Redesigning a minibinder against a DUF1579 domain-containing protein from Aquimonas

The surface we start from is a sheet of target strands, greasy in its middle and charged around its rim, with loops at one edge. The target is a DUF1579 domain-containing protein from Aquimonas, and a 63-residue minibinder covers this patch. Everything here, poses and outcomes alike, was computed with a structure prediction model, not measured, and real binding may differ.

Target sequence: MDPSQDIDLLATLCGDWEGVTRLHAGHAAHPEHTSSAWLRCVQAGTPTRARLRYVWTFEDRIREGHLLLAVDPGSRRASGAWMDSGVGGAVGGAEVLALRGWLDESGLLRLSGQGGEGISADWTWRLELDCPEPTRLELRLYTISPQGEEELAASAEYRR

Starting binder: MPETDAEAEEIARRIFRGLPGITPEAYLEEDNTVRLIVRDDDGEEIAETEISLDHFLRVALEN

Computed backbone of the complex, before any changes:
Amino acid sequence: MDPSQDIDLLATLCGDWEGVTRLHAGHAAHPEHTSSAWLRCVQAGTPTRARLRYVWTFEDRIREGHLLLAVDPGSRRASGAWMDSGVGGAVGGAEVLALRGWLDESGLLRLSGQGGEGISADWTWRLELDCPEPTRLELRLYTISPQGEEELAASAEYRR
Amino acid sequence: MPETDAEAEEIARRIFRGLPGITPEAYLEEDNTVRLIVRDDDGEEIAETEISLDHFLRVALEN
């Protein structure tokens, strides 16, 4: 995928999306959970930046998160910041995560960050953002233990 | 260890570096927490959270 299509990917995400968030039974030993979900994406001043605000429900409370993204079209390197009060608590992660990564040749945005509290402090978190069709948006959150064990902790599928 | 909001805000810039078009703000709160606010170029608040000071420092140092 050439750099101009990478910029178009972030622009095509803009708008309102409805979907489902899932918390998977992973290393955090919680029961699997499914919730209706909503996401809004807006451009952050330029086509190479986007802000995603999403809403979901956990433990009978409305939860929200924010994902700030930037992609350099020349190098395909990506930066992000993820602020989420619900997923971190459910899987023992951080409420804020600084993300670095890149947009791969298939159009998948992969971002990683390290941090957490307690026993999760040395864990890596990987966020994947994928738009396999213009009307489908997927977010996937993986945890990677210090020993390299990878598990899907949470995911969301959105449509418009 | 930040002792002022200005020092905390400088640390917050490490978390959000590489994200042009936004400005982080940080406020030291009682009970060893930091309130983080992110604004866009127009000054509008686009995100806000509270985080323990220990966690805040760890995220900033690791990035």
């Amino acid at each position: 995928m050439d750099p101009s299509q990478d910029i178009d990917l972030l622009a095509t995400l803009c708008g309102d999306w409805e979907g489902v968030t899932r918390l998977h039974a992973g290393h955090a030993a919680h029961p699997e959970h499914t919730s209706s979900a909503w996401l809004r994406c807006v451009q952050a001043g330029t086509p190479t930046r986007a802000r995603l605000r999403y809403v979901w429900t956990f433990e009978d409370r409305i939860r929200e998160g924010h994902l700030l993204l930037a992609v350099d079209p020349g190098s395909r390197r990506a930066s992000g910041a993820w602020m989420d009060s619900g997923v971190g608590g459910a899987v023992g992660g951080a409420e804020v995560l600084a993300l670095r990564g890149w947009l791969d040749e298939s159009g998948l945005l992969r971002l990683s960050g390290q941090g957490g509290e307690g026993i999760s402090a040395d864990w890596t978190w990987r966020l994947e953002l994928d738009c396999p069709e213009p009307t489908r948006l997927e977010l996937r959150l993986y945890t990677i233990s210090p020993q390299g064990e990878e598990e899907l902790a949470a995911s969301a599928e959105y449509r418009r | 260890m930040p002792e002022t909001d200005a020092e905390a805000e400088e640390i917050a810039r490490r978390i959000f570096r590489g994200l042009p078009g936004i400005t982080p703000e940080a406020y030291l709160e009682e009970d060893n927490t930091v309130r983080l606010i992110v604004r866009d170029d127009d000054g509008e608040e686009i995100a806000e959270t509270e985080i323990s000071l220990d966690h805040f420092l760890r995220v900033a140092l690791e990035n």

In the starting model, the binder's F16, on its first helix, sat on L68, A81 and M83 of the target. The loop after it placed L19 over target residues L68 to A70 and S79 to A81, with P20 against the target's R49. From the binder's strands, I46 covered R51 and I51 covered V96, while D40 paired its charge with R51. The second helix brought H55, R58, V59 and E62 to the target's A98, Q114, E117 and A121 region. Each variant below was built on the best design so far and compared with it.

1. The first variant carried two mutations, P20M in the loop after helix 1 and E48A on the third strand. It was a poorer predicted binder, so the start stayed the best design so far. P20 had packed on the target's R49 and bonded to it through its backbone; E48 had only grazed M83. The model settled on no reliable placement for the variant, so its new contacts can't be read. Flexible methionine may have held the loop less firmly than rigid proline, but the two mutations weren't separated.

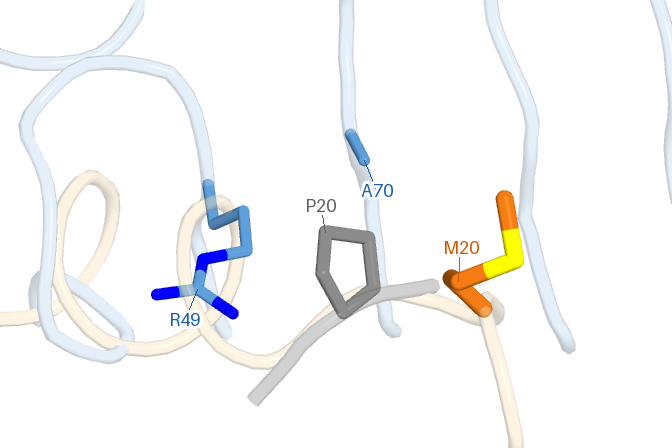
Close-up of P20M laid onto the earlier design's pose, with the old side chain gray, the new one orange and the target's R49 and A70 blue. Each close-up shows one of several predicted models, with close polar atoms joined by dashes; some don't hold up in repeat predictions, and the text doesn't count them.

2. Next came a single mutation, I46R, on the binder's third strand. The modelled interface deteriorated, and the mutation was dropped. I46 had rested on the target's R51 while its backbone bonded to H66. No trustworthy pose came back for the arginine. The likely trouble is charge: a second positive group beside R51 should be repelled, where isoleucine was neutral.

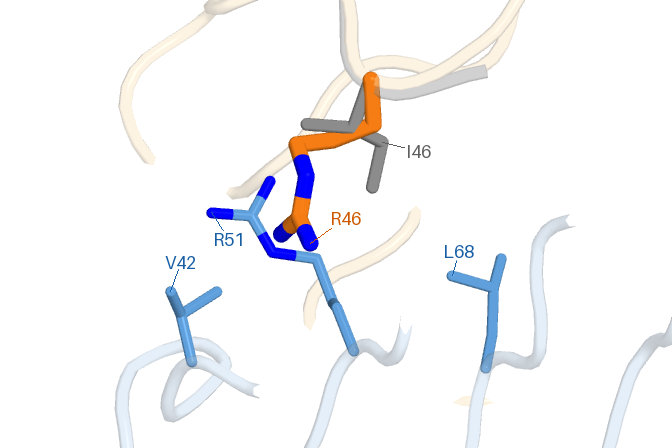
Close-up of I46R laid onto the earlier design's pose, with the target's V42, R51 and L68.

3. This variant paired I22A, in the loop after helix 1, with H55N, on helix 2. It was predicted to bind about as well as before, so neither mutation was kept. I22 had no lasting contact with the target, and A22 made only a passing one with L68. At position 55, both histidine and asparagine packed on the target's E117. With so little changed at either site, a flat result is unsurprising.

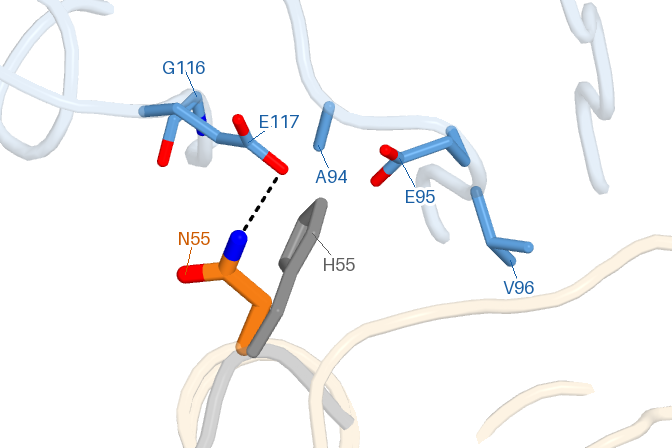
Close-up of H55N, with the target's A94, E95, V96, G116 and E117.

4. E62R, near the end of helix 2, was tested alone. It was computed to be favorable, and R62 was carried forward. E62 had packed on the target's Q114. R62 kept that contact and added a salt bridge with D122. The glutamate had put a negative charge near an acidic residue; reversing the charge probably turned a mild repulsion into an attraction.

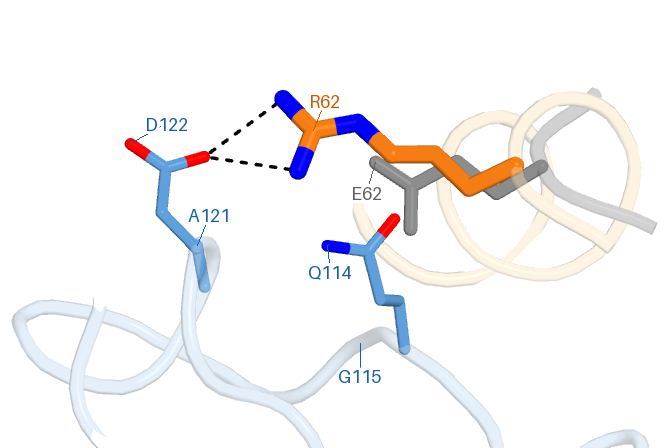
Close-up of E62R, with the target's Q114, G115, A121 and D122.

5. V59L, also on helix 2, added just one carbon to a greasy side chain. Even so, it was computed to be unfavorable, and V59 stayed. The valine had packed on L97 and A98 of the target, whereas the leucine variant gave no dependable pose. Both residues are hydrophobic, so size is the likelier problem: the space there may be too tight for leucine.

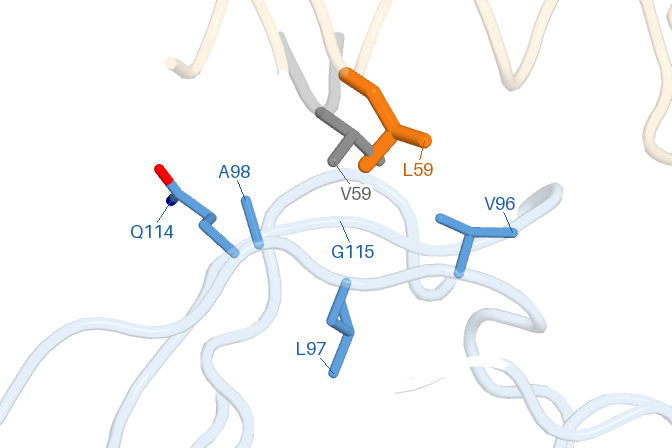
Close-up of V59L, with the target's V96, L97, A98, Q114 and G115.

6. Three mutations came together here: L19V in the loop after helix 1, I51V on strand 3 and N63Q at the binder's tail. The result was a poorer predicted binder, and none was kept. L19 had covered L68, L69, A70, S79, G80 and A81 of the target; V19 reached only G80 and A81. V51 held V96 and added A94, while Q63 lost a side-chain hydrogen bond to the backbone of Q114. The shorter V19 plausibly left greasy surface uncovered, though the blame can't be divided among the three.

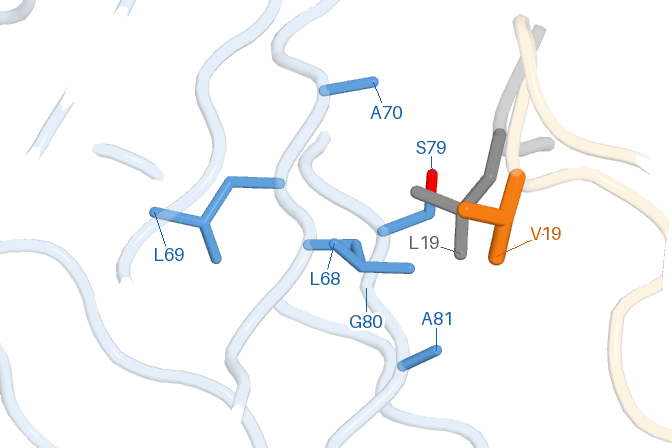
Close-up of L19V, with the target's L68, L69, A70, S79, G80 and A81.

7. H55N returned, now on the background with R62 and joined by T33R on the second strand. This time the modelled interface improved, and both mutations were carried forward. The contacts don't explain it well. R33 had no lasting partner on the target, and N55 packed on G116 where H55 had touched A94 and E117 and made hydrogen bonds. The one gain was the binder's T49 packing on E95. The credit belongs to the pair, not to either mutation.

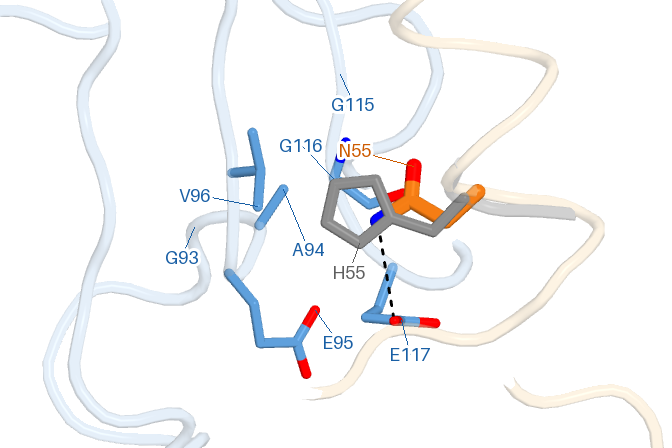
Close-up of H55N, with the target's G93, A94, E95, V96, G115, G116 and E117.

8. Two mutations followed: P20Q in the loop and N55E on helix 2. The variant was a far poorer predicted binder, and the best design so far stood. P20 had again been packed on the target's R49 and bonded to it through its backbone, and N55 had touched G116. Neither new side chain was placed with confidence. Glutamate at 55 would bring negative charge close to the target's E95 and E117, a plausible source of repulsion, but losing the proline may have mattered as much.

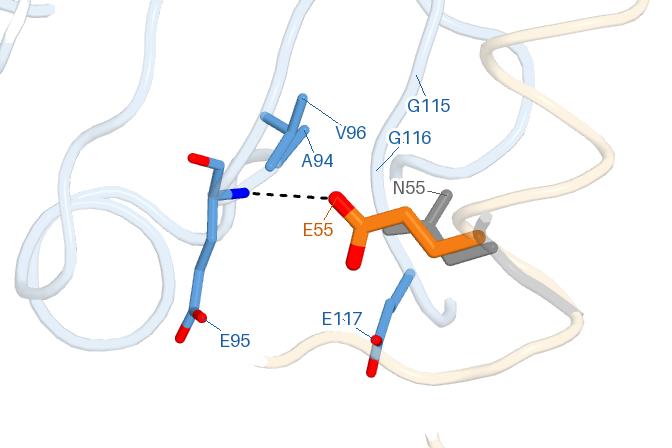
Close-up of N55E, with the target's A94, E95, V96, G115, G116 and E117.

9. E3I changed a residue in the loop at the binder's start, away from the interface. It was computed to be unfavorable and was not kept. Neither E3 nor I3 had a steady contact with the target. The only recorded difference was distant: the binder's T49 stopped packing on E95. That doesn't show how position 3 exerted its effect, so the result remains unexplained.

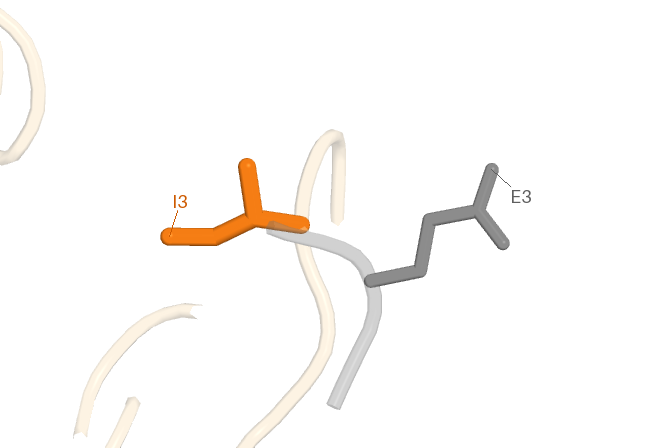
Close-up of E3I, with no target residue near enough to be drawn.

10. R58K swapped one positive side chain for another in the middle of helix 2. The modelled interface deteriorated, so R58 remained. The arginine had packed on the target's A121, while K58 kept no steady contact at all. Since the charge was unchanged, the likely difference is arginine's broader end group, which offers more surface for packing.

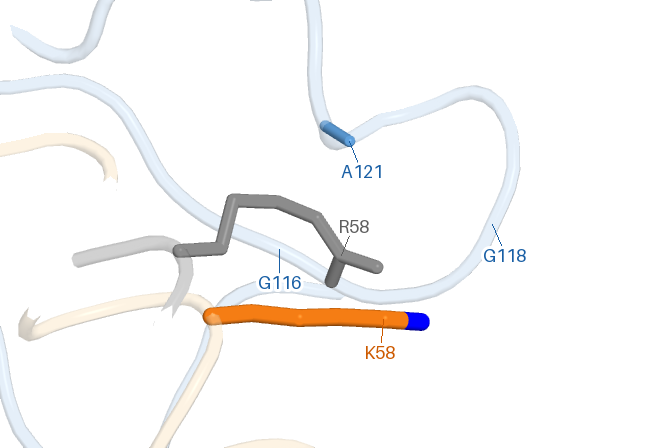
Close-up of R58K, with the target's G116, G118 and A121.

11. This variant combined G18W, just after helix 1, with L36F on the second strand. It was computed to be strongly unfavorable, and both were dropped. G18 had merely brushed A70 and S79 of the target; W18 packed on R100. F36 kept V96 and added M83. Meanwhile the binder's F16 lost L68 and M83 and turned up against V96 and A98. The added bulk probably pushed F16 off its place, though which mutation did so is unknown.

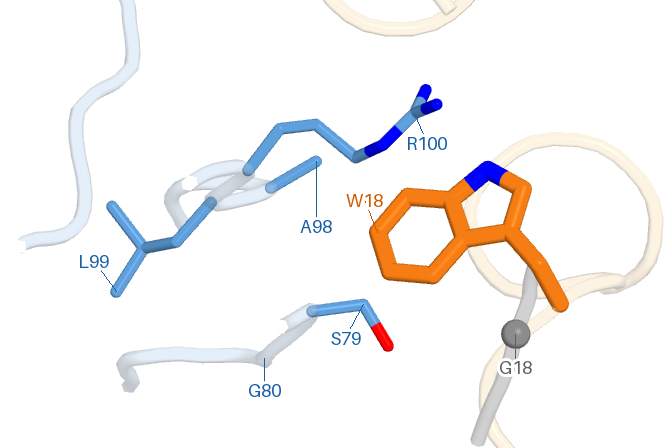
Close-up of G18W, with the target's S79, G80, A98, L99 and R100.

12. Three neighbors changed at once: F16H on helix 1, with P20G and G21N in the loop beyond it. The outcome was a far poorer predicted binder, and the best design so far held. F16 had packed on L68, A81 and M83 of the target, P20 on R49, and G21 had just skimmed R49. The new side chains had no reliable pose. Histidine is more polar than phenylalanine and suits a greasy patch less well, but the loop changes may have contributed.

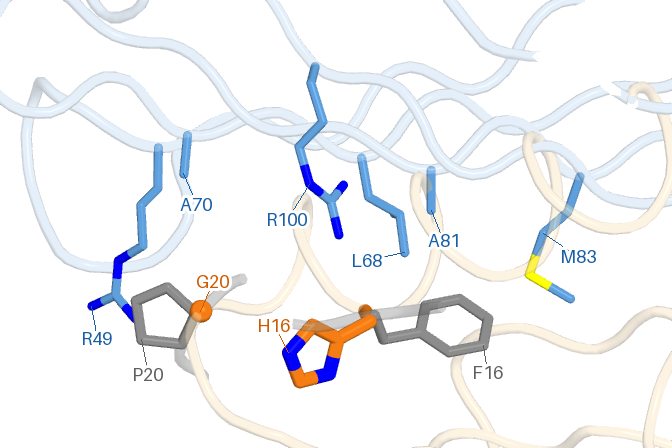
Close-up of F16H and P20G laid onto the earlier design's pose, with the target's R49, L68, A70, A81, M83 and R100.

13. Another three came together: D41E in a loop, T49I on strand 3 and N63Q at the tail. The variant was a better predicted binder, and all three were carried forward. E41 formed a salt bridge with the target's R49, which D41 had not reached. I49 kept M83 and E95 and added D84 and S85, while Q63 stayed on A98 as N63 had. Longer reach at 41 and more greasy surface at 49 are reasonable explanations, but the gain is shared.

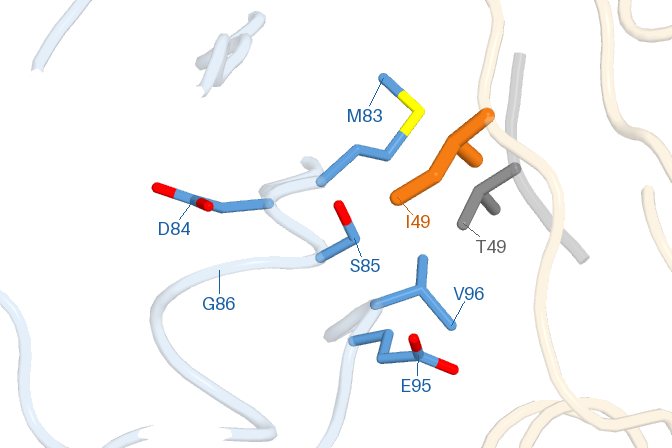
Close-up of T49I, with the target's M83, D84, S85, G86, E95 and V96.

14. The next variant took I49H and I51V, both on strand 3. The modelled interface improved again, and both were carried forward. H49 still packed on M83, D84 and S85 of the target, and its side chain now bonded to the backbone of E95. V51 kept the contacts of I51, with E95 and V96. Elsewhere, the binder's R33 gained a salt bridge with E95, and N55 bonded to the backbone of E95 and V96. Histidine's ability to hydrogen bond probably helped beside these polar groups.

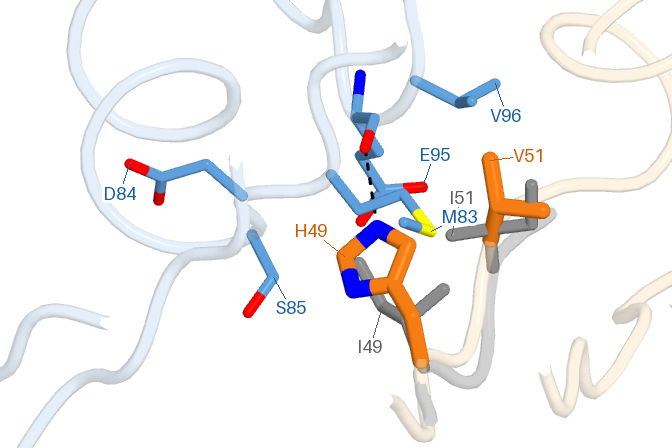
Close-up of I49H and I51V, with the target's M83, D84, S85, E95 and V96.

15. F16I on helix 1, E41R in the loop and F56V on helix 2 were tried together. This was computed to be strongly unfavorable, and none was kept. F16 had packed on L68, A81 and M83 of the target, E41 had paired with R49, and F56 had only grazed V96. The model gave no firm placement for the replacements. R41 would face R49 with like charge, a probable penalty, though the loss of two aromatic rings can't be separated from it.

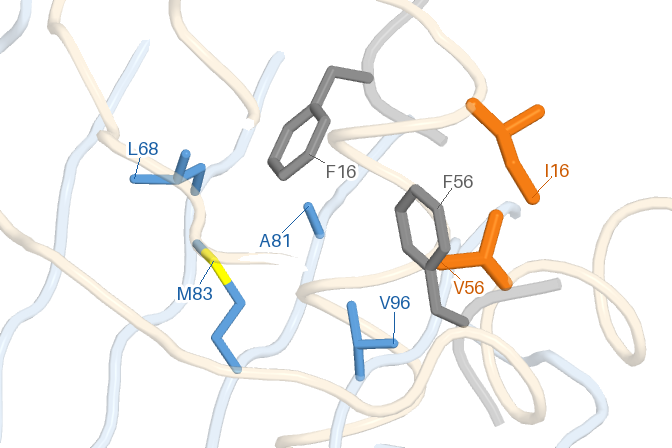
Close-up of F16I and F56V laid onto the earlier design's pose, with the target's L68, A81, M83 and V96.

16. Last came L19F in the loop and N55G on helix 2. The pair made a poorer predicted binder and was dropped. F19 held most of L19's contacts but lost S79 of the target. G55 only brushed G116, giving up the hydrogen bonds N55 had made to the backbone of E95 and V96. The binder's D40 and E41 also lost their salt bridges with R51 and R49. Glycine has no side chain to make those bonds, which likely explains part of the decline.

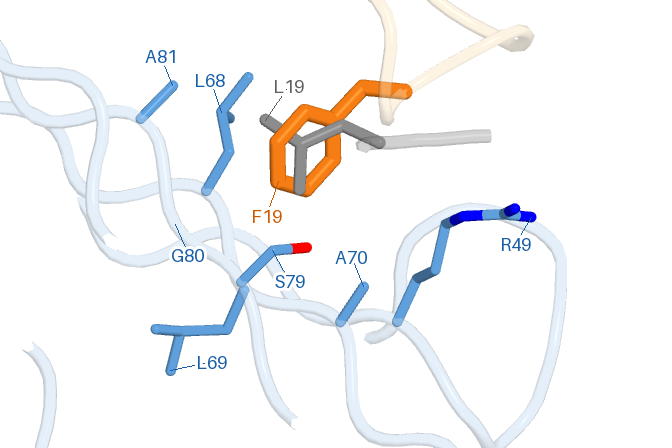
Close-up of L19F, with the target's R49, L68, L69, A70, S79, G80 and A81.

The overall best was therefore the variant from paragraph 14, predicted to bind far better than the start. It carries T33R, D41E, T49H, I51V, H55N, E62R and N63Q.

Final binder: MPETDAEAEEIARRIFRGLPGITPEAYLEEDNRVRLIVRDEDGEEIAEHEVSLDNFLRVALRQ

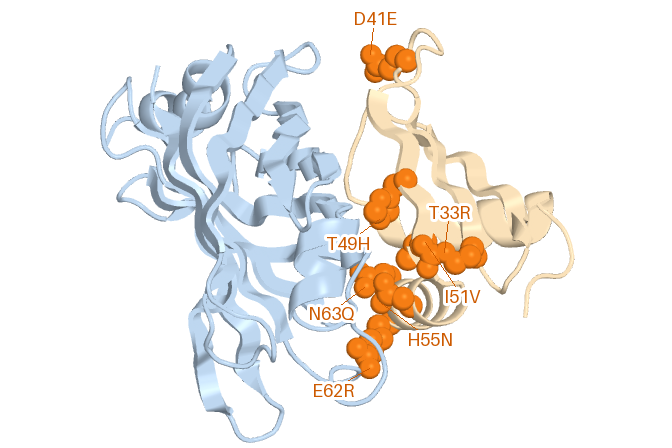
The whole final complex, with the target pale blue, the binder pale orange and the side chains that differ from the start shown as orange spheres.

What does this target seem to want? The predictions favor a greasy center. F16 belongs over L68, A81 and M83, since variants with histidine or isoleucine there fared far worse, though always alongside other mutations. L19 covers the neighboring strands, and both valine and phenylalanine appeared only in poorer variants. V59 should stay small, a lesson from a mutation tested alone.

Around that center, charge should oppose charge. The target's R49 and R51 favor acidic partners at 41 and 40, and I46 should stay neutral. On the other side, R62 answers D122, the clearest gain because it was isolated, and R33 can pair with E95. R58 needs to be arginine, not merely positive.

Near E95, the predictions favor side chains that can hydrogen bond, histidine at 49 and asparagine at 55; glutamate and glycine at 55 both came with losses. Valine at 51 seems acceptable, having appeared in both a poorer and a better variant, and so does glutamine at 63. Proline at 20 is best left alone: methionine, glutamine and glycine all came in poorer variants, though never by themselves. Bulk at 18 looks risky, with the same caution. And E3 is a reminder that a residue far from the target can matter in the prediction for reasons the contacts don't show.